Interviewer: The target is acylphosphatase from Bacillota: MLKRYRMYYSEAVGKIEMYLLCQKYHMSGCVQYEPTNEMMVELYGEERKIDNFMPVLEKYFNRKPCKVIEMNGEPDYGVGDFRIG

The starting antibody Fv is: VH: EVQLVESGGGLVQPGGSLRLSCAASGFTFSTYDMNWVRQAPGKGLEWVGEIIVVLPLSTTHYAESVKGRFTISRDDSKNSLYLQMNSLKTEDTAVYYCAREDEHYDGSGLYPLGMDPWGQGTTVTVSS VL: DIVMTQTPLSLSVTPGQPASISCKSSQSENPRYFQRYLNWVLQKPGQSPQRLIYEASNRSSGVPDRFSGSGSGTDFTLKISRVEAEDVGVYYCMQDYGLPTFGQGTKLEIK

In silico complex, binder last:
């Protein structure tokens, strides 16, 4: 079952580093800075794949997102496509 | 075929410094995350730190007991991992192992599988 | 840090008999995929550690069928169906979900 999660980090976590990590693990989604000084990372795909990636991501940056929201609807990018905004 | 060989251990006084090396062969060293793990005499295994690679970048993490005193680095042109140990204490006395973070490509992405293989270890003795 | 607690810390087993080692995690928050990062490591006398089991239940290459791992959530078990003399050593569970941590080790001896 495909899931779409937006994760927010209360301080910048290195947008380029997030992009490279997600590409290494072939994740689908995007990363961008928000006007509120937060970084948003969206992940899209099979729930199992996202769940398996979360510990890898949290270990690399040594922090957890402060907020996670499940999004409705399909993204405007494809599976295997990870964008940096 | 995959081999890890540690070196640089020895006897050092408290407050001293020592640099350990880990020579890697038989795999594409530049793409793998690496760990240092130690074992004090008669004790169990204790993770020391890691270096995680997302080319061209990398990041390091350390156990609280060594943070600020130990630094992990790598030289991909020499297939070598390093552990710089400063401000050594008697409780740092141990055999130090390097270990590769194993991974599996399942056709859709990389998949971490824990530490495999381990080197033979190098002994550090901190004694006055 | 996630604390891994092993029981027993020492085992003395007659050859041919089964052995079982328990590993419990201090991590109680949503550990849905924790088992993916659960490893068993064996250190034979005078040797460096070697990975025995990964992902809680998968045997590393060359590990005999008599070794099996199981568990989920916070409770994990390593079983040896028939202990042999070559199985002596110290067995550690290890988690790589967060910053890696090892259990205290379980020393297996032949009696």
């Amino acid at each position: 079952m495909l899931k779409r999660y937006r994760m927010y980090y209360s301080e910048a976590v290195g947008k380029i580093e997030m992009y490279l990590l997600c590409q290494k693990y072939h994740m689908s989604g995007c990363v961008q800075y928000e006007p509120t000084n937060e970084m948003m990372v969206e992940l899209y795909g099979e729930e199992r794949k996202i769940d398996n990636f979360m510990p890898v991501l949290e270990k690399y940056f040594n922090r957890k997102p402060c907020k996670v929201i499940e999004m409705n609807g399909e993204p405007d990018y494809g599976v295997g496509d990870f964008r940096i905004g | 075929e995959v081999q890890l060989v540690e070196s640089g251990g020895g006897l050092v006084q408290p407050g001293g410094s020592l640099r350990l090396s880990c020579a890697a062969s038989g795999f594409t060293f530049s793409t793998y995350d690496m760990n240092w793990v130690r074992q004090a005499p008669g004790k169990g295994l204790e993770w020391v730190g890691e270096i995680i690679v997302v080319l061209p970048l990398s990041t390091t993490h350390y156990a609280e007991s060594v943070k600020g005193r130990f630094t992990i680095s790598r030289d991909d042109s020499k297939n070598s991992l390093y552990l710089q140990m400063n401000s050594l204490k008697t409780e740092d006395t141990a055999v130090y192992y390097c270990a590769r973070e194993d991974e599996h490509y399942d056709g859709s992405g990389l998949y971490p599988l824990g530490m495999d293989p381990w080197g033979q270890g190098t002994t550090v003795t901190v004694s006055s | 840090d996630i604390v891994m607690t092993q029981t027993p810390l020492s085992l003395s087993v007659t050859p041919g008999q089964p052995a079982s080692i328990s590993c419990k995690s201090s991590q109680s928050e949503n550990p849905r995929y924790f088992q993916r990062y659960l490893n068993w490591v064996l250190q034979k006398p005078g040797q460096s550690p070697q990975r025995l089991i990964y992902e809680a239940s998968n045997r590393s290459s060359g590990v005999p069928d008599r070794f099996s791992g199981s568990g989920s959530g916070t409770d994990f078990t390593l079983k040896i169906s028939r202990v042999e003399a070559e199985d002596v050593g110290v067995y550690y569970c290890m988690q790589d979900y967060g910053l890696p941590t090892f259990g205290q080790g379980t020393k297996l001896e032949i009696k």

Designer: Every structure and binding outcome here is computed, not measured.

Interviewer: With each chain numbered sequentially, characterise the binding outcome of heavy-chain P56→F with L57→W.

Designer: Greatly impaired binding is predicted. In CDR-H2, L57 rests against target E17 and L20, while P56 only grazes L20. The variant has no reliable pose, so its contacts are unknown. The aromatic rings may be too bulky beside this helix, but neither can be blamed alone. The starting design remains the running best.

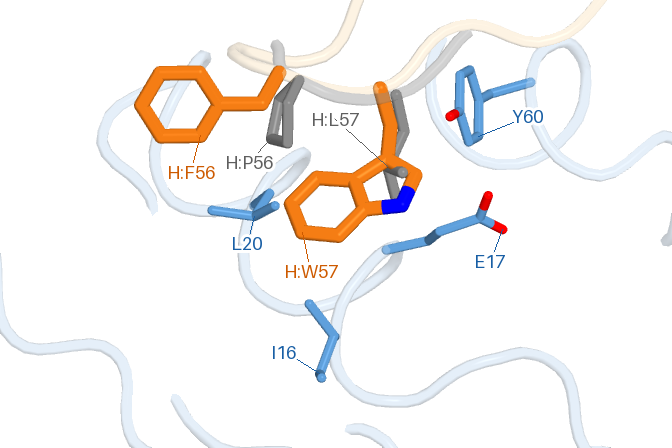
Heavy-chain P56→F and L57→W near target E17 and L20, with old side chains gray, new ones orange and target residues blue. Here and below, any dashes link polar atoms that lie close in one sampled model; the description keeps to bonds found in a majority of the models.

Interviewer: Should heavy-chain Y111→S with light-chain R36→Y be avoided?

Designer: Yes, predicted binding drops, and the pair is set aside. Both original residues lie against target N52, with light-chain R36 also near the like-charged target R48. The variant cannot be placed confidently. Losing the CDR-H3 ring may cost more than relieving that repulsion returns.

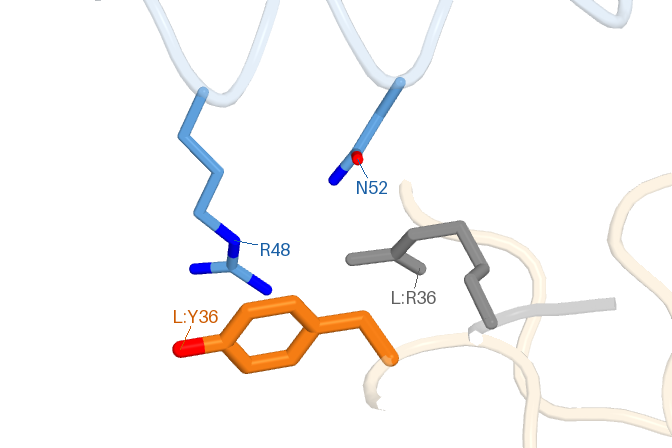
Light-chain R36→Y beside target R48 and N52.

Interviewer: True or false: heavy-chain S58→V with light-chain Y33→K makes a weaker binder.

Designer: True, it is predicted to be far weaker, so the running best stands. Heavy-chain S58 only brushes target Y60, whereas light-chain Y33 lies against target R48 and D51 and hydrogen-bonds to D51. Losing that ring is a plausible cause, but there is no dependable new pose, and the valine could also contribute.

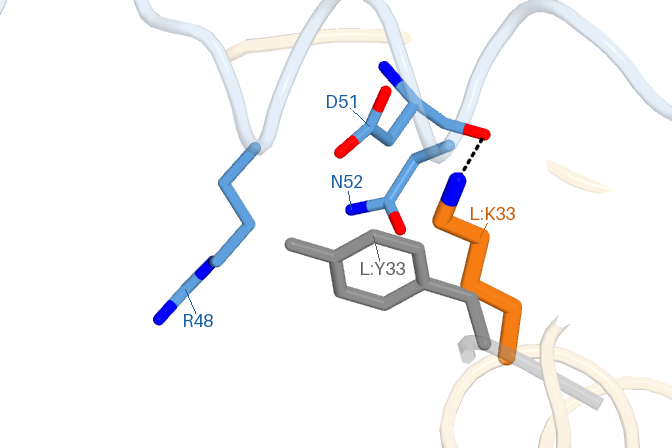
Light-chain Y33→K with target R48, D51 and N52.

Interviewer: Is light-chain R32→K deleterious to binding?

Designer: No, it is neutral in the prediction. In CDR-L1, R32 forms salt bridges with target E47 and D51, while lysine scarcely reaches D51. The contacts don't explain why losing those bridges costs so little, though a nearby positive charge may suffice. Arginine stays.

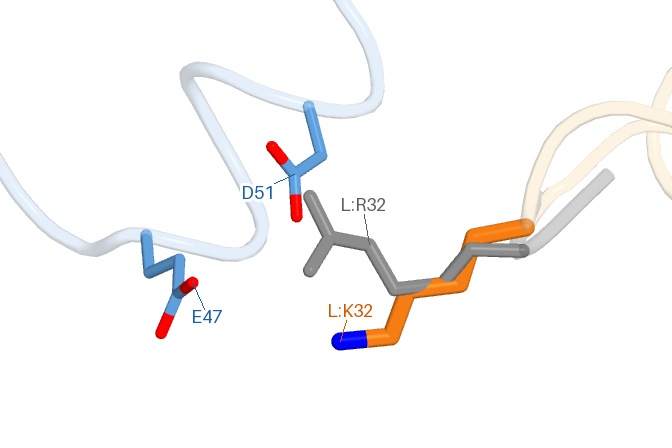
Light-chain R32→K with target E47 and D51.

Interviewer: How would you characterise heavy-chain L57→D with P112→F?

Designer: Modelled binding is severely impaired, and neither replacement is kept. Heavy-chain L57 contacts target E17 and L20, and P112 in CDR-H3 sits against target V56. With no trustworthy pose for the variant, I can only infer that aspartate might repel E17, or that replacing the rigid proline with phenylalanine might reshape the loop.

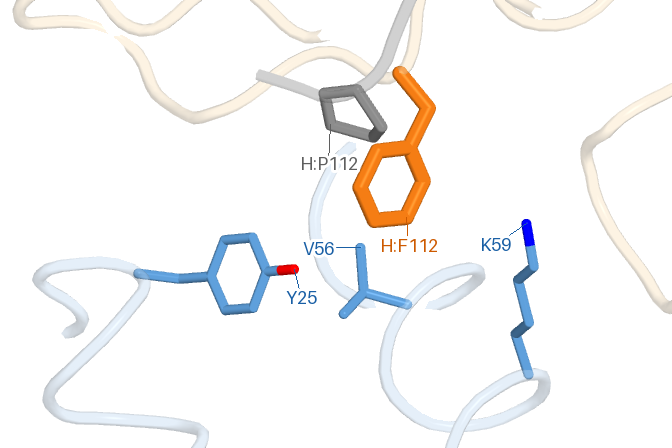
Heavy-chain P112→F near target Y25, V56 and K59.

Interviewer: Should heavy-chain G109→Y with light-chain Y33→R be avoided?

Designer: No, it greatly boosts predicted binding, and the pair enters the running best. In CDR-H3, G109 hardly meets target Y25 and H26. Tyrosine nestles among target Y25, M27, K49, N52 and F53, and hydrogen-bonds to the backbone of N52 and F53. At light-chain 33, arginine trades tyrosine's contact with target R48 and hydrogen bond to D51 for a D51 salt bridge, lying along D51, M54 and P55.

Nearby, heavy-chain Y111 and P112 lose target N52 and V56 respectively, light-chain Y37 picks up V56, and light-chain D96 swaps its salt bridge to target K59 for a backbone hydrogen bond. Filling the space beside glycine and pairing a charge with D51 probably both help, but this round cannot separate them.

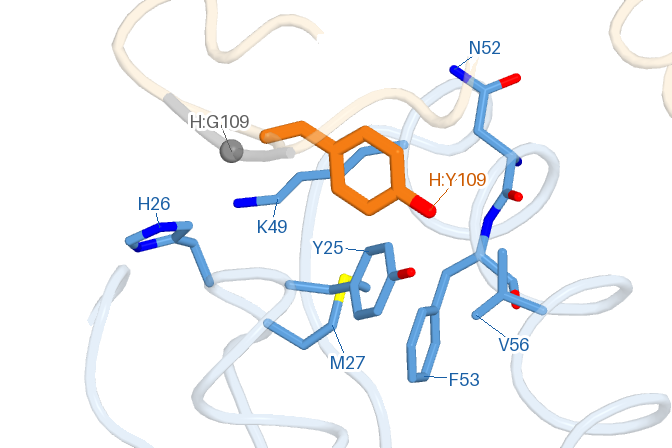
Heavy-chain G109→Y among target Y25, M27, K49, N52 and F53.

Interviewer: True or false: heavy-chain V54→F with Y105→N weakens the binder.

Designer: True, it is expected to become much weaker, so both are dropped. V54 in CDR-H2 fits against target L21 and Y60, and Y105 in CDR-H3 leans on target H26. No convincing pose emerges afterwards. Phenylalanine may crowd a snug hydrophobic site, and asparagine may be a poor substitute for a broad ring.

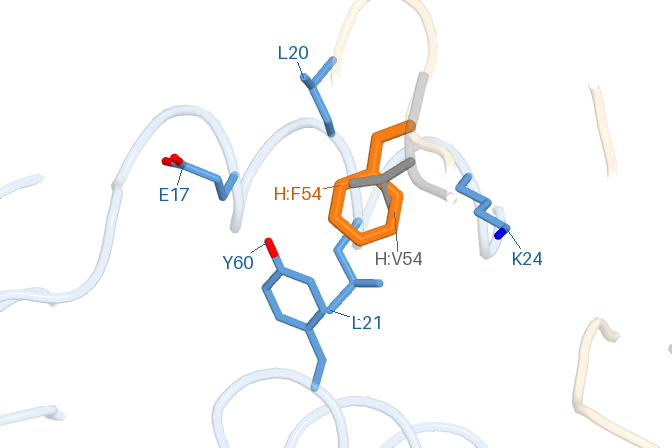
Heavy-chain V54→F near target L20, L21, K24 and Y60.

Interviewer: Is light-chain Y37→F deleterious?

Designer: No, it is predicted to be advantageous and joins the running best. The CDR-L1 tyrosine hydrogen-bonds to the backbone of target N52 and touches P55 and V56. Phenylalanine gives up that bond but rests against all of them. Heavy-chain Y109 also loses its bond to the N52 backbone, while heavy-chain Y111 regains N52, heavy-chain T59 bonds to target Y60, and light-chain L99 meets target K59. The ring seems to be what matters, and removing the hydroxyl may let its neighbours settle.

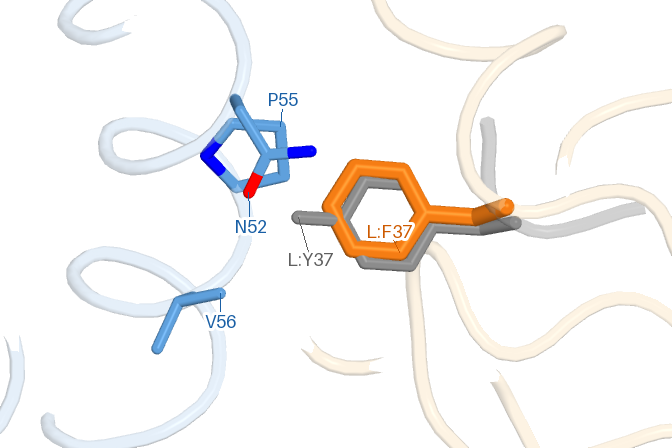
Light-chain Y37→F with target N52, P55 and V56.

Interviewer: Characterise the outcome of light-chain R33→K with Y97→W.

Designer: Impaired binding, by the prediction, so the running best holds. Lysine keeps the salt bridge to target D51 but loses arginine's contact with M54 and P55. In CDR-L3, tryptophan touches target P55 just as tyrosine does. Heavy-chain Y111 also leaves target N52, and light-chain F37 leaves target V56. Charge alone may not be enough at light-chain 33, although the larger tryptophan could share the blame.

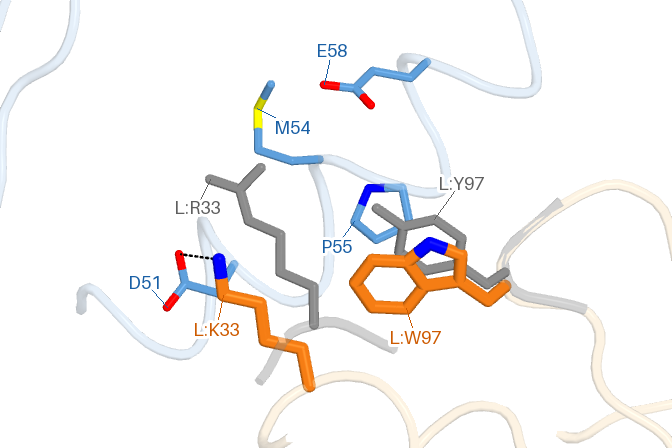
Light-chain R33→K and Y97→W with target D51, M54 and P55.

Interviewer: Should heavy-chain Y105→Q be avoided?

Designer: Yes, computed binding drops sharply, and tyrosine stays. Its ring lies against target H26, whereas glutamine finds no lasting partner. Other contacts shift too: heavy-chain T59 loses its bond to target Y60, and heavy-chain P112 takes over target V56 from light-chain F37. This replacement stands alone, so the position clearly matters in the model. A need for ring contact with the histidine would also fit the earlier asparagine result.

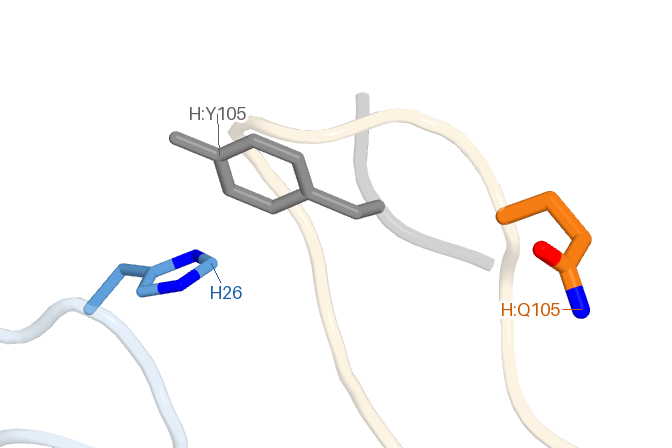
Heavy-chain Y105→Q beside target H26.

Interviewer: True or false: heavy-chain L57→M with light-chain R36→G makes a weaker binder.

Designer: False, it is predicted to be stronger and becomes the running best. Methionine keeps leucine's contact with target E17 but not L20. Light-chain R36 presses against target R48, positive against positive, while glycine merely skims target N52. Heavy-chain D106 gains a salt bridge with target K49, which heavy-chain Y111 now touches too, though heavy-chain L110 loses target K24. Relief of repulsion is a likely explanation, but methionine's share is unresolved.

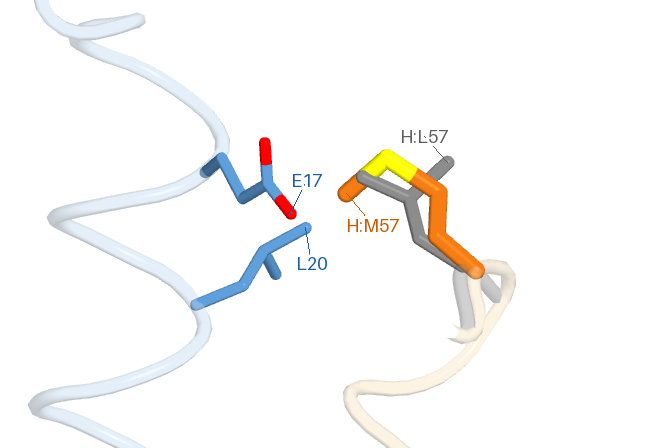
Heavy-chain L57→M with target E17 and L20.

Interviewer: Is heavy-chain L110→F with light-chain R33→Y deleterious?

Designer: Yes, strongly deleterious in the model, and neither is carried forward. Heavy-chain L110 touches target Y25, and their backbones share a hydrogen bond. Phenylalanine contacts Y25 and H26 but lacks that bond. Tyrosine at light-chain 33 replaces the salt bridge to target D51 with a hydrogen bond and gives up M54 and P55. Heavy-chain T59 also loses its bond to target E17, and light-chain F37 loses target V56. Either replacement could account for the decline.

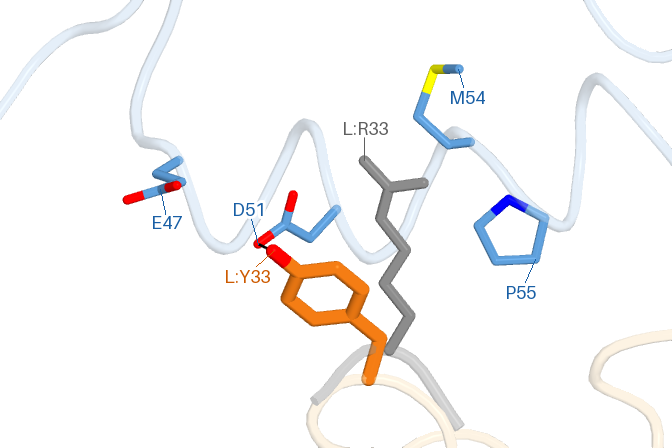
Light-chain R33→Y with target D51, M54 and P55.

Interviewer: Characterise the binding outcome of light-chain Y97→V.

Designer: Predicted binding is essentially unchanged. Both side chains sit against target P55, so a large ring seems unnecessary here. Gains elsewhere, including a salt bridge from light-chain R33 to target E58, may offset losses such as the backbone bond between heavy-chain L110 and target Y25. The running best keeps tyrosine.

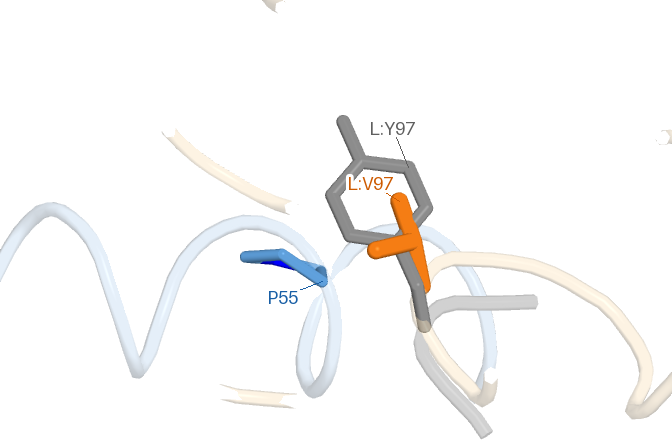
Light-chain Y97→V beside target P55.

Interviewer: Should heavy-chain I52→L with light-chain E29→G be avoided?

Designer: Not necessarily; it is computed to be neutral, though it is not adopted. In CDR-H2, leucine keeps isoleucine's contact with target Y60 and adds K59. Light-chain E29 only grazes target K64, so glycine has little to lose. Heavy-chain T59 and H61 give up hydrogen bonds around target Y60, which may cancel the added packing.

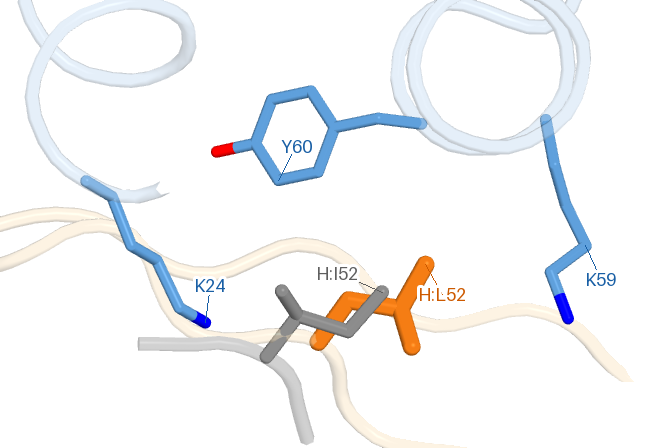
Heavy-chain I52→L near target K24, K59 and Y60.

Interviewer: True or false: light-chain G98→S weakens the binder.

Designer: False; its predicted binding barely shifts. The CDR-L3 glycine uses its backbone to hydrogen-bond to target K59, while serine makes only glancing contact. That bond appears dispensable, but with no gain, glycine stays.

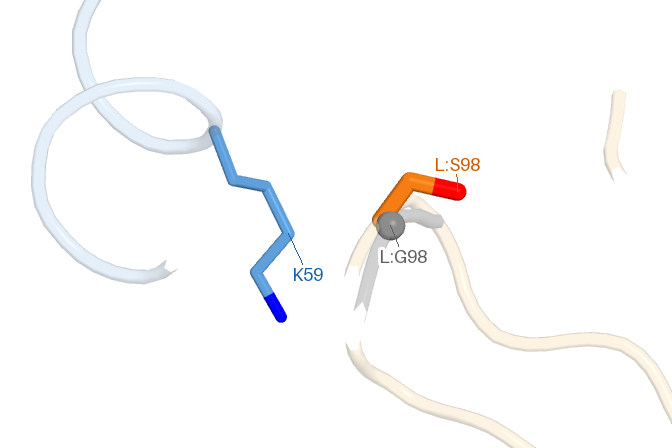
Light-chain G98→S beside target K59.

Interviewer: Which design ranks highest overall?

Designer: The one carrying heavy-chain L57→M and G109→Y with light-chain Y33→R, R36→G and Y37→F. It is predicted to bind far better than the start, with a confidently modelled interface. Its sequence is: VH: EVQLVESGGGLVQPGGSLRLSCAASGFTFSTYDMNWVRQAPGKGLEWVGEIIVVLPMSTTHYAESVKGRFTISRDDSKNSLYLQMNSLKTEDTAVYYCAREDEHYDGSYLYPLGMDPWGQGTTVTVSS VL: DIVMTQTPLSLSVTPGQPASISCKSSQSENPRRFQGFLNWVLQKPGQSPQRLIYEASNRSSGVPDRFSGSGSGTDFTLKISRVEAEDVGVYYCMQDYGLPTFGQGTKLEIK

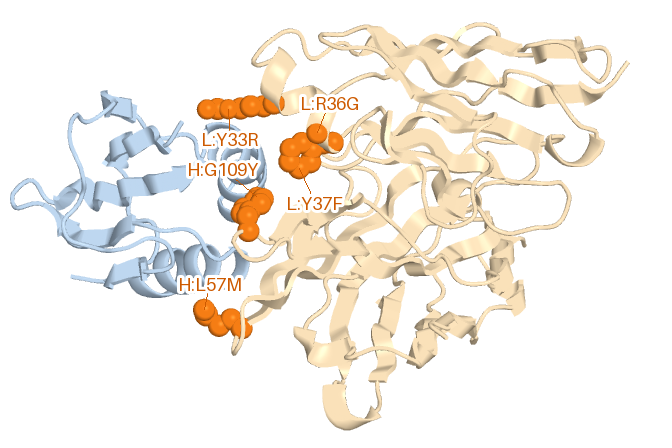
The whole final complex, with the target pale blue, the binder pale orange and side chains that differ from the start as orange spheres.

Interviewer: What does this target want from a binder?

Designer: The predictions favor aromatic rings in CDR-H3: heavy-chain Y105 against target H26, and heavy-chain Y109 among target Y25, M27, N52 and F53. Along the target helix bearing D51 to V56, they favor light-chain R33, which combines a salt bridge with packing, and a plain phenylalanine ring at light-chain 37. The evidence is cleanest for heavy-chain 105 and light-chain 37, since the other two positions change only in pairs.

Around that core, the favored design matches charges, with heavy-chain D33 and D106 meeting target K24 and K49, and light-chain R32 meeting target E47 and D51. Aliphatic side chains at heavy-chain 52, 54 and 57 cover target Y60 and the helix bearing E17, L20 and L21. Light-chain 32, 97 and 98 tolerate lysine, valine and serine respectively.

The predictions argue against an amide side chain at heavy-chain 105. More tentatively, because the evidence comes from paired replacements, they disfavor bulky rings at heavy-chain 54, 56 and 57, an acid near target E17, and a positive charge facing target R48.